Designing a minibinder against LptC

An arginine on one of the target's strands offered a binder both a positive charge and a long side chain to lie against. Nearby were an asparagine, a glutamine and a small hydrophobic patch of isoleucine and valine. The target was LptC, a protein of the lipopolysaccharide export ABC transporter, from the Bacteroidota/Chlorobiota group.

The target sequence: MEDQKMRPARYLSLFMVTALLFAGTACNKFVVKNVDYSHKIESVLTPDETGSVTDVRHGISFNINPFLKQEFGEDSSHTVDEVRLIRDSKGYYFITANDFKHVYVMEPEKSELKLENRIKVSDSGLNAPAFNMRDTMVQLIQSDSNTVVTLSAKGKIKQEEQS

The starting design, a minibinder of 82 residues: QEEEEEVFSDEELEALFEAYQSAKAQYMRIAKLLKKMISSGGDPSKVEELKQILLDLKENLQEIYEEYVVQKYLKAIAEAQQ

Predicted structure:
């Protein structure tokens, strides 16, 4: 399975201390197998004039216009300055933006993203939403709100209080 | 020849740096939300949840920054070998 180039694995986790205290030419310590380029951090992406959104960190592209139509209507000229995207531990992409009422969950299939779920998260439109990853679940946070919603690909989740 | 470690393209390195900057901005935004919630007497459990989110972001920020530094260094070495 390693017929491809060496994968920088958890380079950051194993070499974090070494890299911070780096003092030599130990370049080998910066190359680890299987480093996940995506990290547990949301992407903040700007659509181009055709609605195309590219996330270089995850190596994916999609068009936001179908989501804009669903959120604001077929004839809306509504645009968004930023698209928020996070990848959960199972590889699903969660996509939303300011003023959206839903989070769109996309399943990667080789060369495209397929809509898996459309989760209602707001009645009036999200206010500066952002994502966080906690354990294996996605958290949705809004600006000026103390509301935090936990999501999975199947929808809002409630088992988070069990611990 | 055997491909060595993965070296980011210019586009990938810039995307990593932008992700770092965005995550840092998000950390500051959540920190402001936390401060606002505390000063307004917010629910202690929601305060704790925001604190945990900041810890997650801090850890992830450190990981992204370290990878950025490594990739910037590897890229400089690769260019010097040209």
């Amino acid at each position: 399975m390693e017929d491809q180039k060496m994968r920088p694995a958890r380079y950051l986790s194993l070499f974090m201390v070494t890299a911070l205290l780096f003092a030599g030419t130990a370049c080998n310590k910066f190359v680890v197998k299987n480093v996940d380029y995506s990290h547990k951090i949301e992407s903040v992406l700007t659509p181009d004039e055709t609605g195309s959104v590219t996330d270089v960190r995850h190596g994916i592209s999609f068009n936001i216009n179908p989501f804009l139509k669903q959120e604001f209507g077929e004839d809306s000229s509504h645009t968004v300055d930023e698209v928020r995207l996070i990848r959960d531990s199972k590889g699903y992409y969660f996509i939303t933006a300011n003023d959206f009422k839903h989070v769109y969950v996309m399943e990667p299939e080789k060369s495209e993203l397929k809509l898996e779920n459309r989760i209602k998260v707001s009645d009036s439109g999200l206010n500066a939403p952002a994502f966080n990853m906690r354990d294996t679940m996605v958290q949705l946070i809004q600006s000026d709100s103390n509301t935090v919603v936990t999501l999975s690909a199947k929808g809002k989740i409630k088992q988070e209080e069990q611990s | 020849q055997e491909e060595e470690e993965e070296v980011f393209s210019d586009e990938e390195l810039e995307a990593l740096f932008e992700a770092y900057q965005s995550a840092k901005a998000q950390y500051m935004r959540i920190a402001k939300l936390l401060k606002k919630m505390i000063s307004s007497g917010g629910d202690p459990s929601k305060v704790e949840e925001l604190k945990q989110i900041l810890l997650d972001l801090k850890e992830n920020l450190q990981e992204i920054y370290e990878e950025y530094v490594v990739q910037k260094y590897l890229k400089a070495i690769a260019e010097a070998q040209q």

Every structure and every effect on binding described here was computed, and none was measured.

The binder met the target with two helices. Helix 1 ran from the target's V56, past V44 and E42, to I141. Helix 2 crossed the target's V148, Q139, N132 and that arginine, R134, and continued toward I41 and H39. Each variant was made from the working design, the best one up to that point, and compared with it. The binder shifted position in every variant that could be placed, so contacts sometimes changed far from a substitution.

Variant 1. The substitutions E5P and E11D came together. The binder's E5 sat in a loop with no lasting contact, while E11, on helix 1, rested against the target's V56. The pair was computed to be neutral, and the starting sequence remained the working design. P5 found no partner, and the shorter D11 only grazed V56. Close contact from position 11 probably counted for little, although a new contact between the binder's R29 and the target's A128 may have masked a loss.

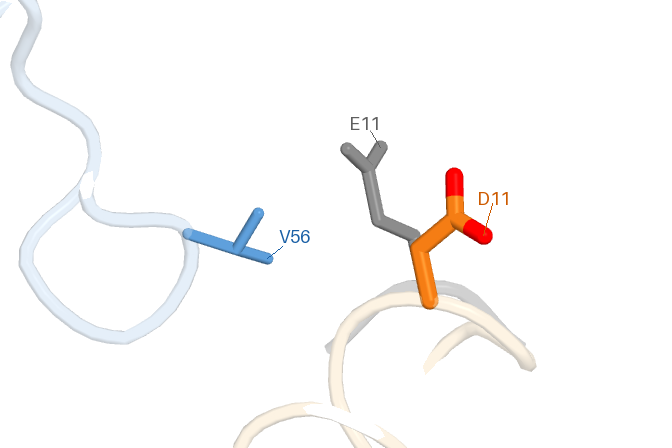
E11D beside the target's V56, with the old side chain in gray, the new one in orange and the target residue in blue. These views use one predicted model apiece and draw its polar contacts as dashes; the text goes by what most predictions agree on, which may be fewer bonds.

Variant 2. Next, Q26E on helix 1 was paired with E63L on helix 2. Q26 had lain against the target's E42 and hydrogen-bonded to the backbone of F131, whereas E63 had only brushed H39. This variant underperformed in silico and was set aside. E26 formed a salt bridge with the target's R84 and touched A130, but it lost the backbone bond and sat close to the negative E42. L63 had no steady partner. Charge repulsion and the loss of a hydrogen-bond donor were plausible causes, though the two substitutions were not separated.

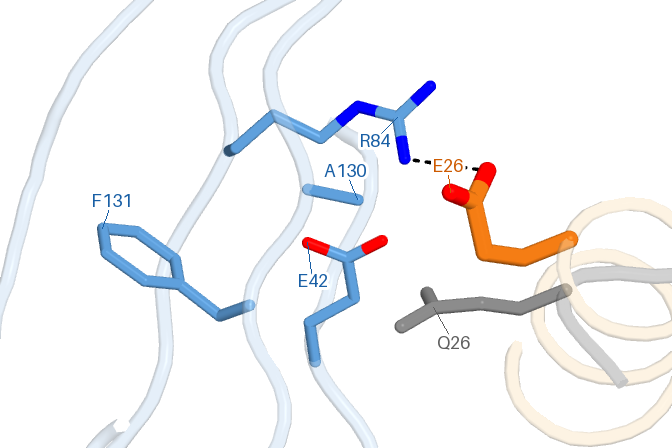
Q26E with the target's E42, R84, A130 and F131.

Variant 3. E6D, in the opening loop, and Y73I, on helix 2, replaced two residues that had no consistent contact with the target. The computed result was about level with the working design, which was kept. Neither new side chain engaged the target. The binder's E67 lost its hydrogen bond to the target's H39, which suggested that this bond contributed little.

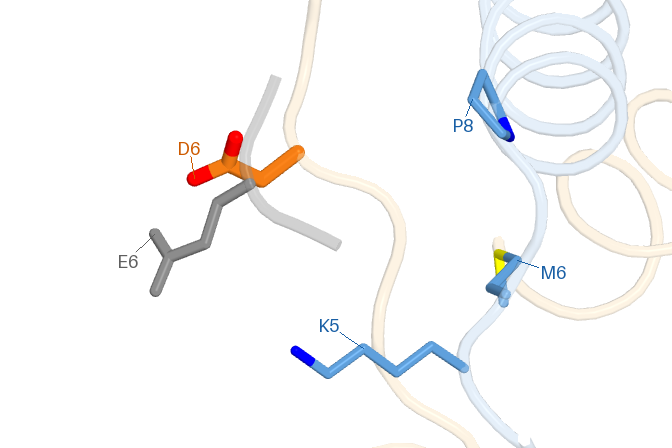
E6D with the target's K5, M6 and P8.

Variant 4. D56E lengthened an acidic side chain on helix 2 by one carbon. The aspartate had hydrogen-bonded to the target's N132 and formed a salt bridge with R134. The substitution was computed to be unfavorable, so D56 stayed. Glutamate kept both interactions and also leaned on R134, so its own contacts did not explain the result. Fitting a longer side chain between the same partners may have pushed the binder into a poorer position.

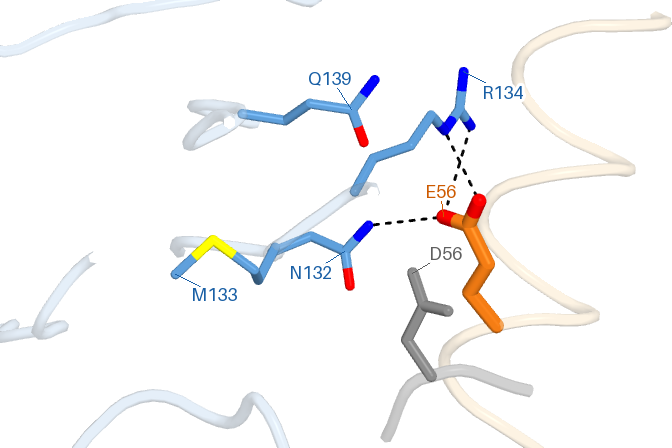
D56E with the target's N132, M133, R134 and Q139.

Variant 5. On helix 1, R29A replaced an arginine that hydrogen-bonded to the backbone of the target's A128 while lying near the positive R84. The alanine variant underperformed in silico and was dropped. A29 made no sustained contact. Whatever the arginine supplied, perhaps reach toward the neighboring target loops, apparently outweighed the cost of having two positive charges close together.

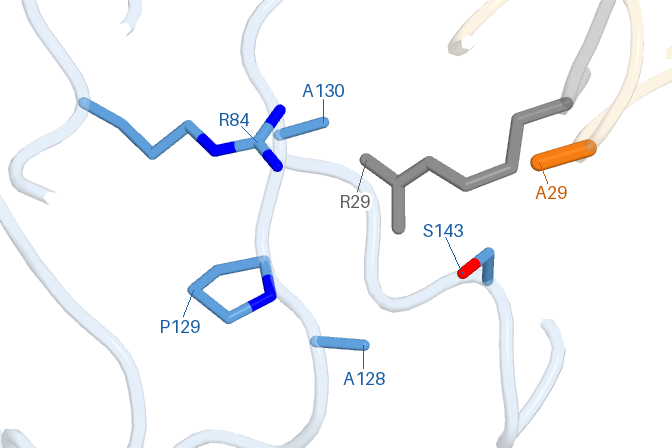
R29A with the target's R84, A128, P129, A130 and S143.

Variant 6. E49Q exchanged an acid for its amide on helix 2, where E49 had hydrogen-bonded to the target's Q139 and touched V148. This was computed to be favorable, and the variant became the working design. Q49 stayed against V148 without the bond to Q139, and the binder's Q52 gained a hydrogen bond to the target's R134. Meanwhile the binder's R29 lost its bond to A128, and I30 left I141. A neutral side chain may have suited the edge of the hydrophobic patch, since shielding an amide from water costs less than shielding a charge.

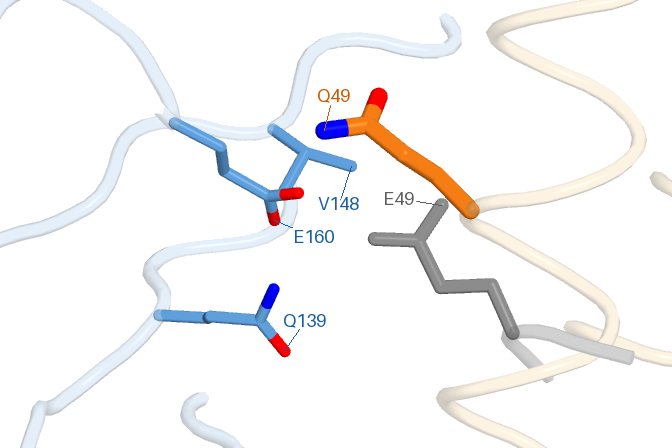
E49Q with the target's Q139, V148 and E160.

Variant 7. S22N altered a small residue on helix 1 that sat against the target's V44. It outperformed the working design in silico and was carried forward with E49Q. N22 touched the same valine, while the binder's I64 and E67 came away from the target's H39. The contacts offered no clear explanation, although the larger asparagine may have filled the space beside V44 more fully.

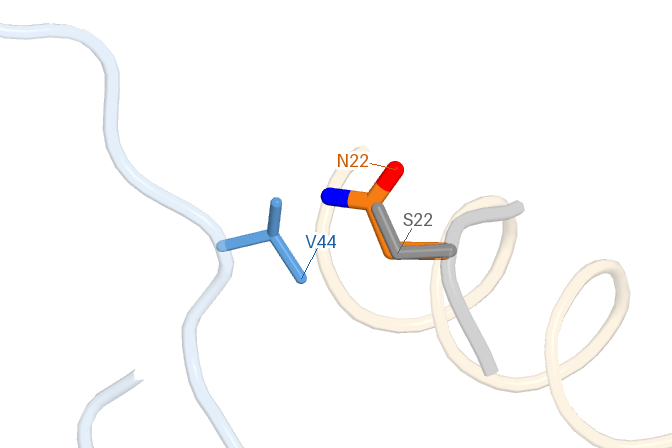
S22N beside the target's V44.

Variant 8. I53N placed an asparagine on helix 2, where isoleucine had nestled among the target's N132, I141 and V148. The change was computed to be strongly unfavorable and was discarded. N53 still touched I141, and its backbone hydrogen-bonded to N132, but neither it nor Q49 reached V148. The binder's D56 also lost its bonds to N132 and R134. The isoleucine had probably served as a hydrophobic anchor that held the neighboring polar interactions in register.

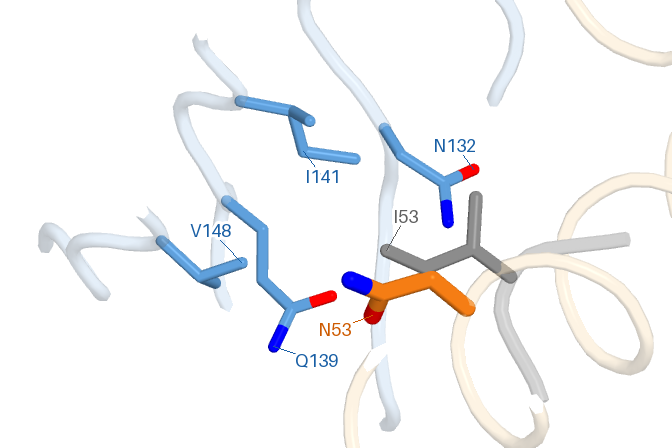
I53N with the target's N132, Q139, I141 and V148.

Variant 9. Helix 1 received both A15D and Q26K. In the working design, A15 touched the target's V56 and Q26 touched A130. Together the substitutions outperformed that design in silico, and both were kept. D15 remained on V56. K26 lay against A130 and E42, formed a salt bridge with E42 and hydrogen-bonded to the backbone of F131. The binder's I30 returned to I141, and its M37 and L50 met T147, while A19 and A23 lost their contacts. Lysine plausibly helped by offering a donor and a complementary charge, both of which glutamate had lacked here, but its share could not be separated from that of A15D.

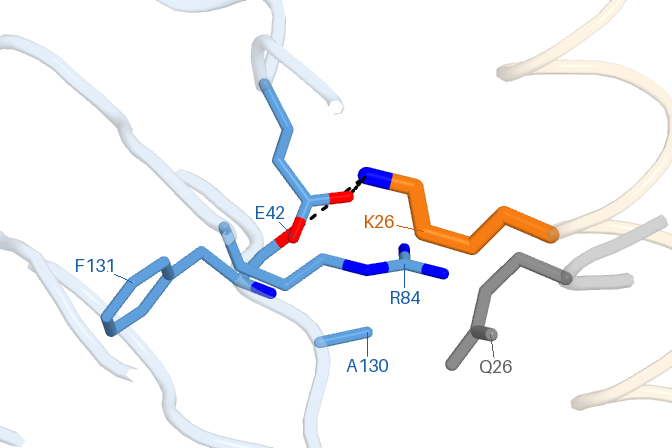
Q26K with the target's E42, R84, A130 and F131.

Variant 10. R29L put a hydrophobic residue in place of the helix 1 arginine, which by now had no hydrogen bond to the target but still lay near R84. Leucine was computed to be unfavorable, and the arginine was retained. L29 touched the target's S143. The binder's M37 and L50 slipped off T147, Q52 lost its hydrogen bond to R134, and D15 approached the target's negative D55. The cost seemed to lie in how the whole binder settled.

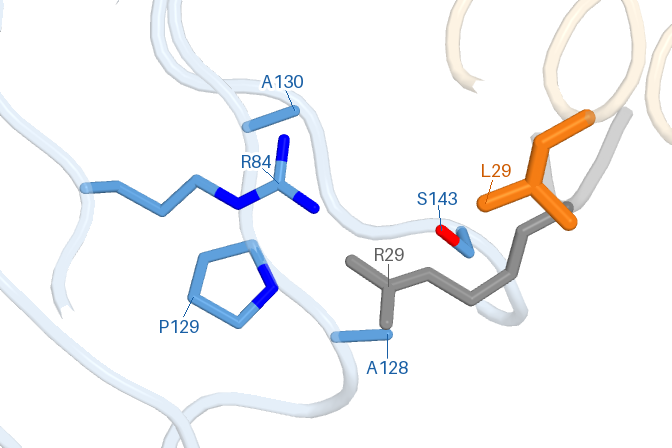
R29L with the target's R84, A128, P129, A130 and S143.

Variant 11. E2R changed a loop residue with no regular target contact, and R29K changed the arginine near the target's R84. The pair underperformed in silico, leaving the working design as it was. R2 stayed free. Like leucine, K29 touched S143, and again M37 and L50 left the target's T147. An effect of E2R could not be excluded, but the results with alanine, leucine and lysine together suggested that arginine's shape helped seat the binder in a way that positive charge alone did not.

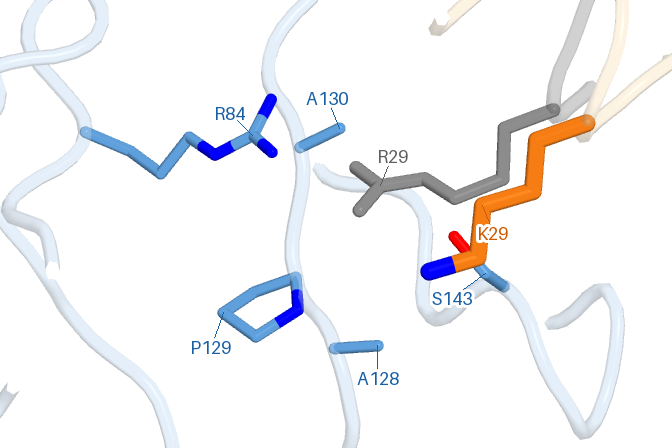
R29K with the target's R84, A128, P129, A130 and S143.

Variant 12. E12Q removed a charge from helix 1, at a residue in glancing contact with the target's V56. It made no appreciable difference in silico and was not adopted. Q12 touched V56 just as lightly, so this peripheral position appeared indifferent to the choice of acid or amide.

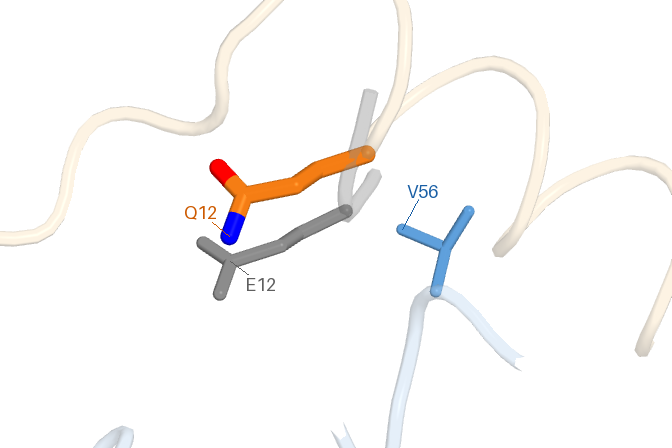
E12Q beside the target's V56.

Variant 13. I30R on helix 1 was combined with E59L on helix 2. I30 had rested on the target's I141, and E59 had formed a salt bridge with K40. The variant underperformed by a wide margin in silico and was abandoned. It could not be placed reliably on the target, so its contacts were unknown. Arginine would have brought a bulky charge to the hydrophobic patch, and leucine could not have kept the salt bridge. Either or both might have been responsible.

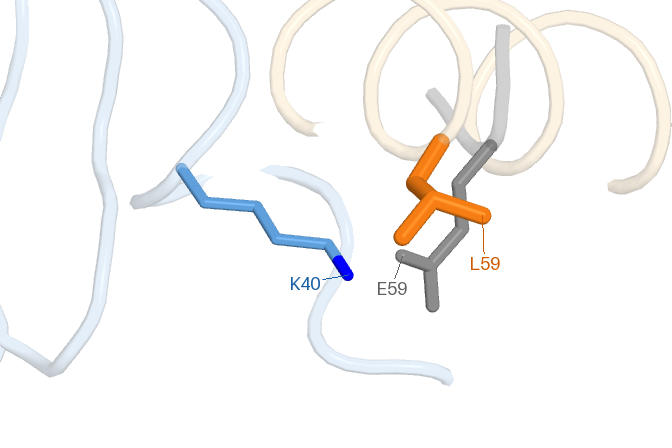
E59L beside the target's K40, with the variant superimposed on the working design's pose.

Variant 14. E11W and K26Y introduced two aromatic residues into helix 1. E11 had touched the target's V56, and K26 had engaged E42, A130 and the backbone of F131. The combination was computed to be highly unfavorable and was not kept. W11 lay against V56 and R57. Y26 hydrogen-bonded to the backbones of A128 and I141 and touched P129, A130 and I141. However, the links to E42 and F131 were gone, the binder's I30 lost I141, and D15 lost V56. The large rings may have displaced better-suited contacts, though neither was tested alone.

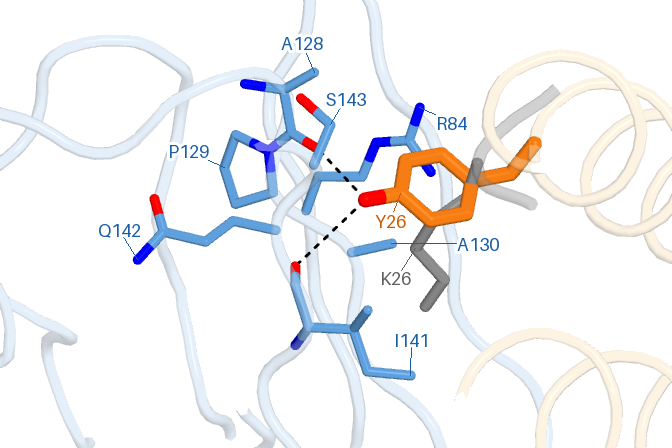
K26Y with target residues including A128, P129, A130 and I141.

Variant 15. L33M replaced a helix 1 leucine that leaned on the target's S143. The computed outcome was essentially unchanged, and the working design kept its leucine. M33 reached I141 and Q142 as well as S143, but the binder's M37 and L50 left T147, and E63 lost a salt bridge to the target's K40. Gains and losses may have cancelled. Since the T147 contacts disappeared here without a net penalty, their loss was probably not the whole explanation at position 29.

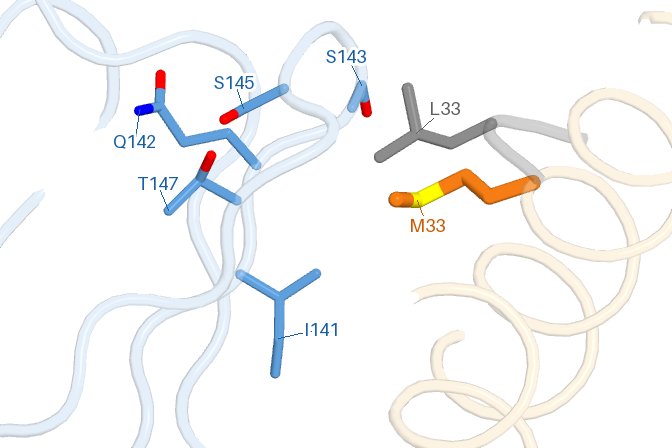
L33M with the target's I141, Q142, S143, S145 and T147.

The best design overall was variant 9, which carried A15D, S22N, Q26K and E49Q. It far outperformed the starting design in silico, and its interface was predicted with confidence.

Its sequence: QEEEEEVFSDEELEDLFEAYQNAKAKYMRIAKLLKKMISSGGDPSKVEQLKQILLDLKENLQEIYEEYVVQKYLKAIAEAQQ

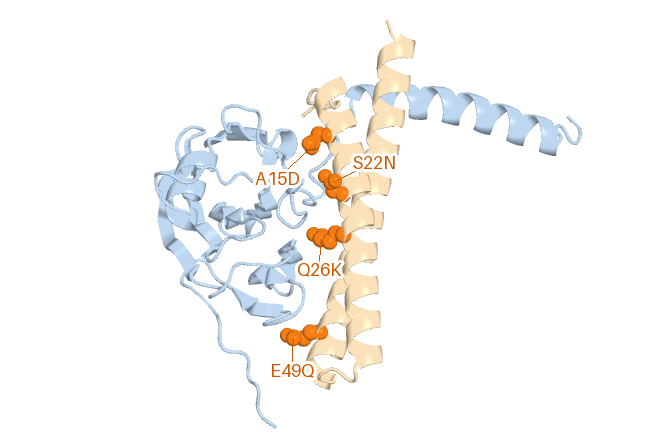
The final complex, with the target in pale blue, the binder in pale orange and the side chains that differ from the start as orange spheres.

Taken together, the predictions favored a hydrophobic center surrounded by well-fitted polar residues. The clearest requirement was a nonpolar side chain at binder position 53, where isoleucine covered the target's I141 and V148. Around it, they preferred aspartate to glutamate at 56, facing N132 and R134, glutamine to glutamate at 49, beside V148, and asparagine to serine at 22, against V44. Arginine was preferred at 29 despite the target's nearby R84. Evidence from paired substitutions, which was less certain, supported lysine at 26 for E42 and the F131 backbone, alongside aspartate at 15, as well as isoleucine at 30 for I141 and an acid at 59 for K40.

The predictions argued against polar or charged replacements on the hydrophobic patch, an acid facing the target's E42, and large aromatics at binder positions 11 and 26 together. They favored keeping the central interactions in register, and extra contacts alone did not ensure better predicted binding.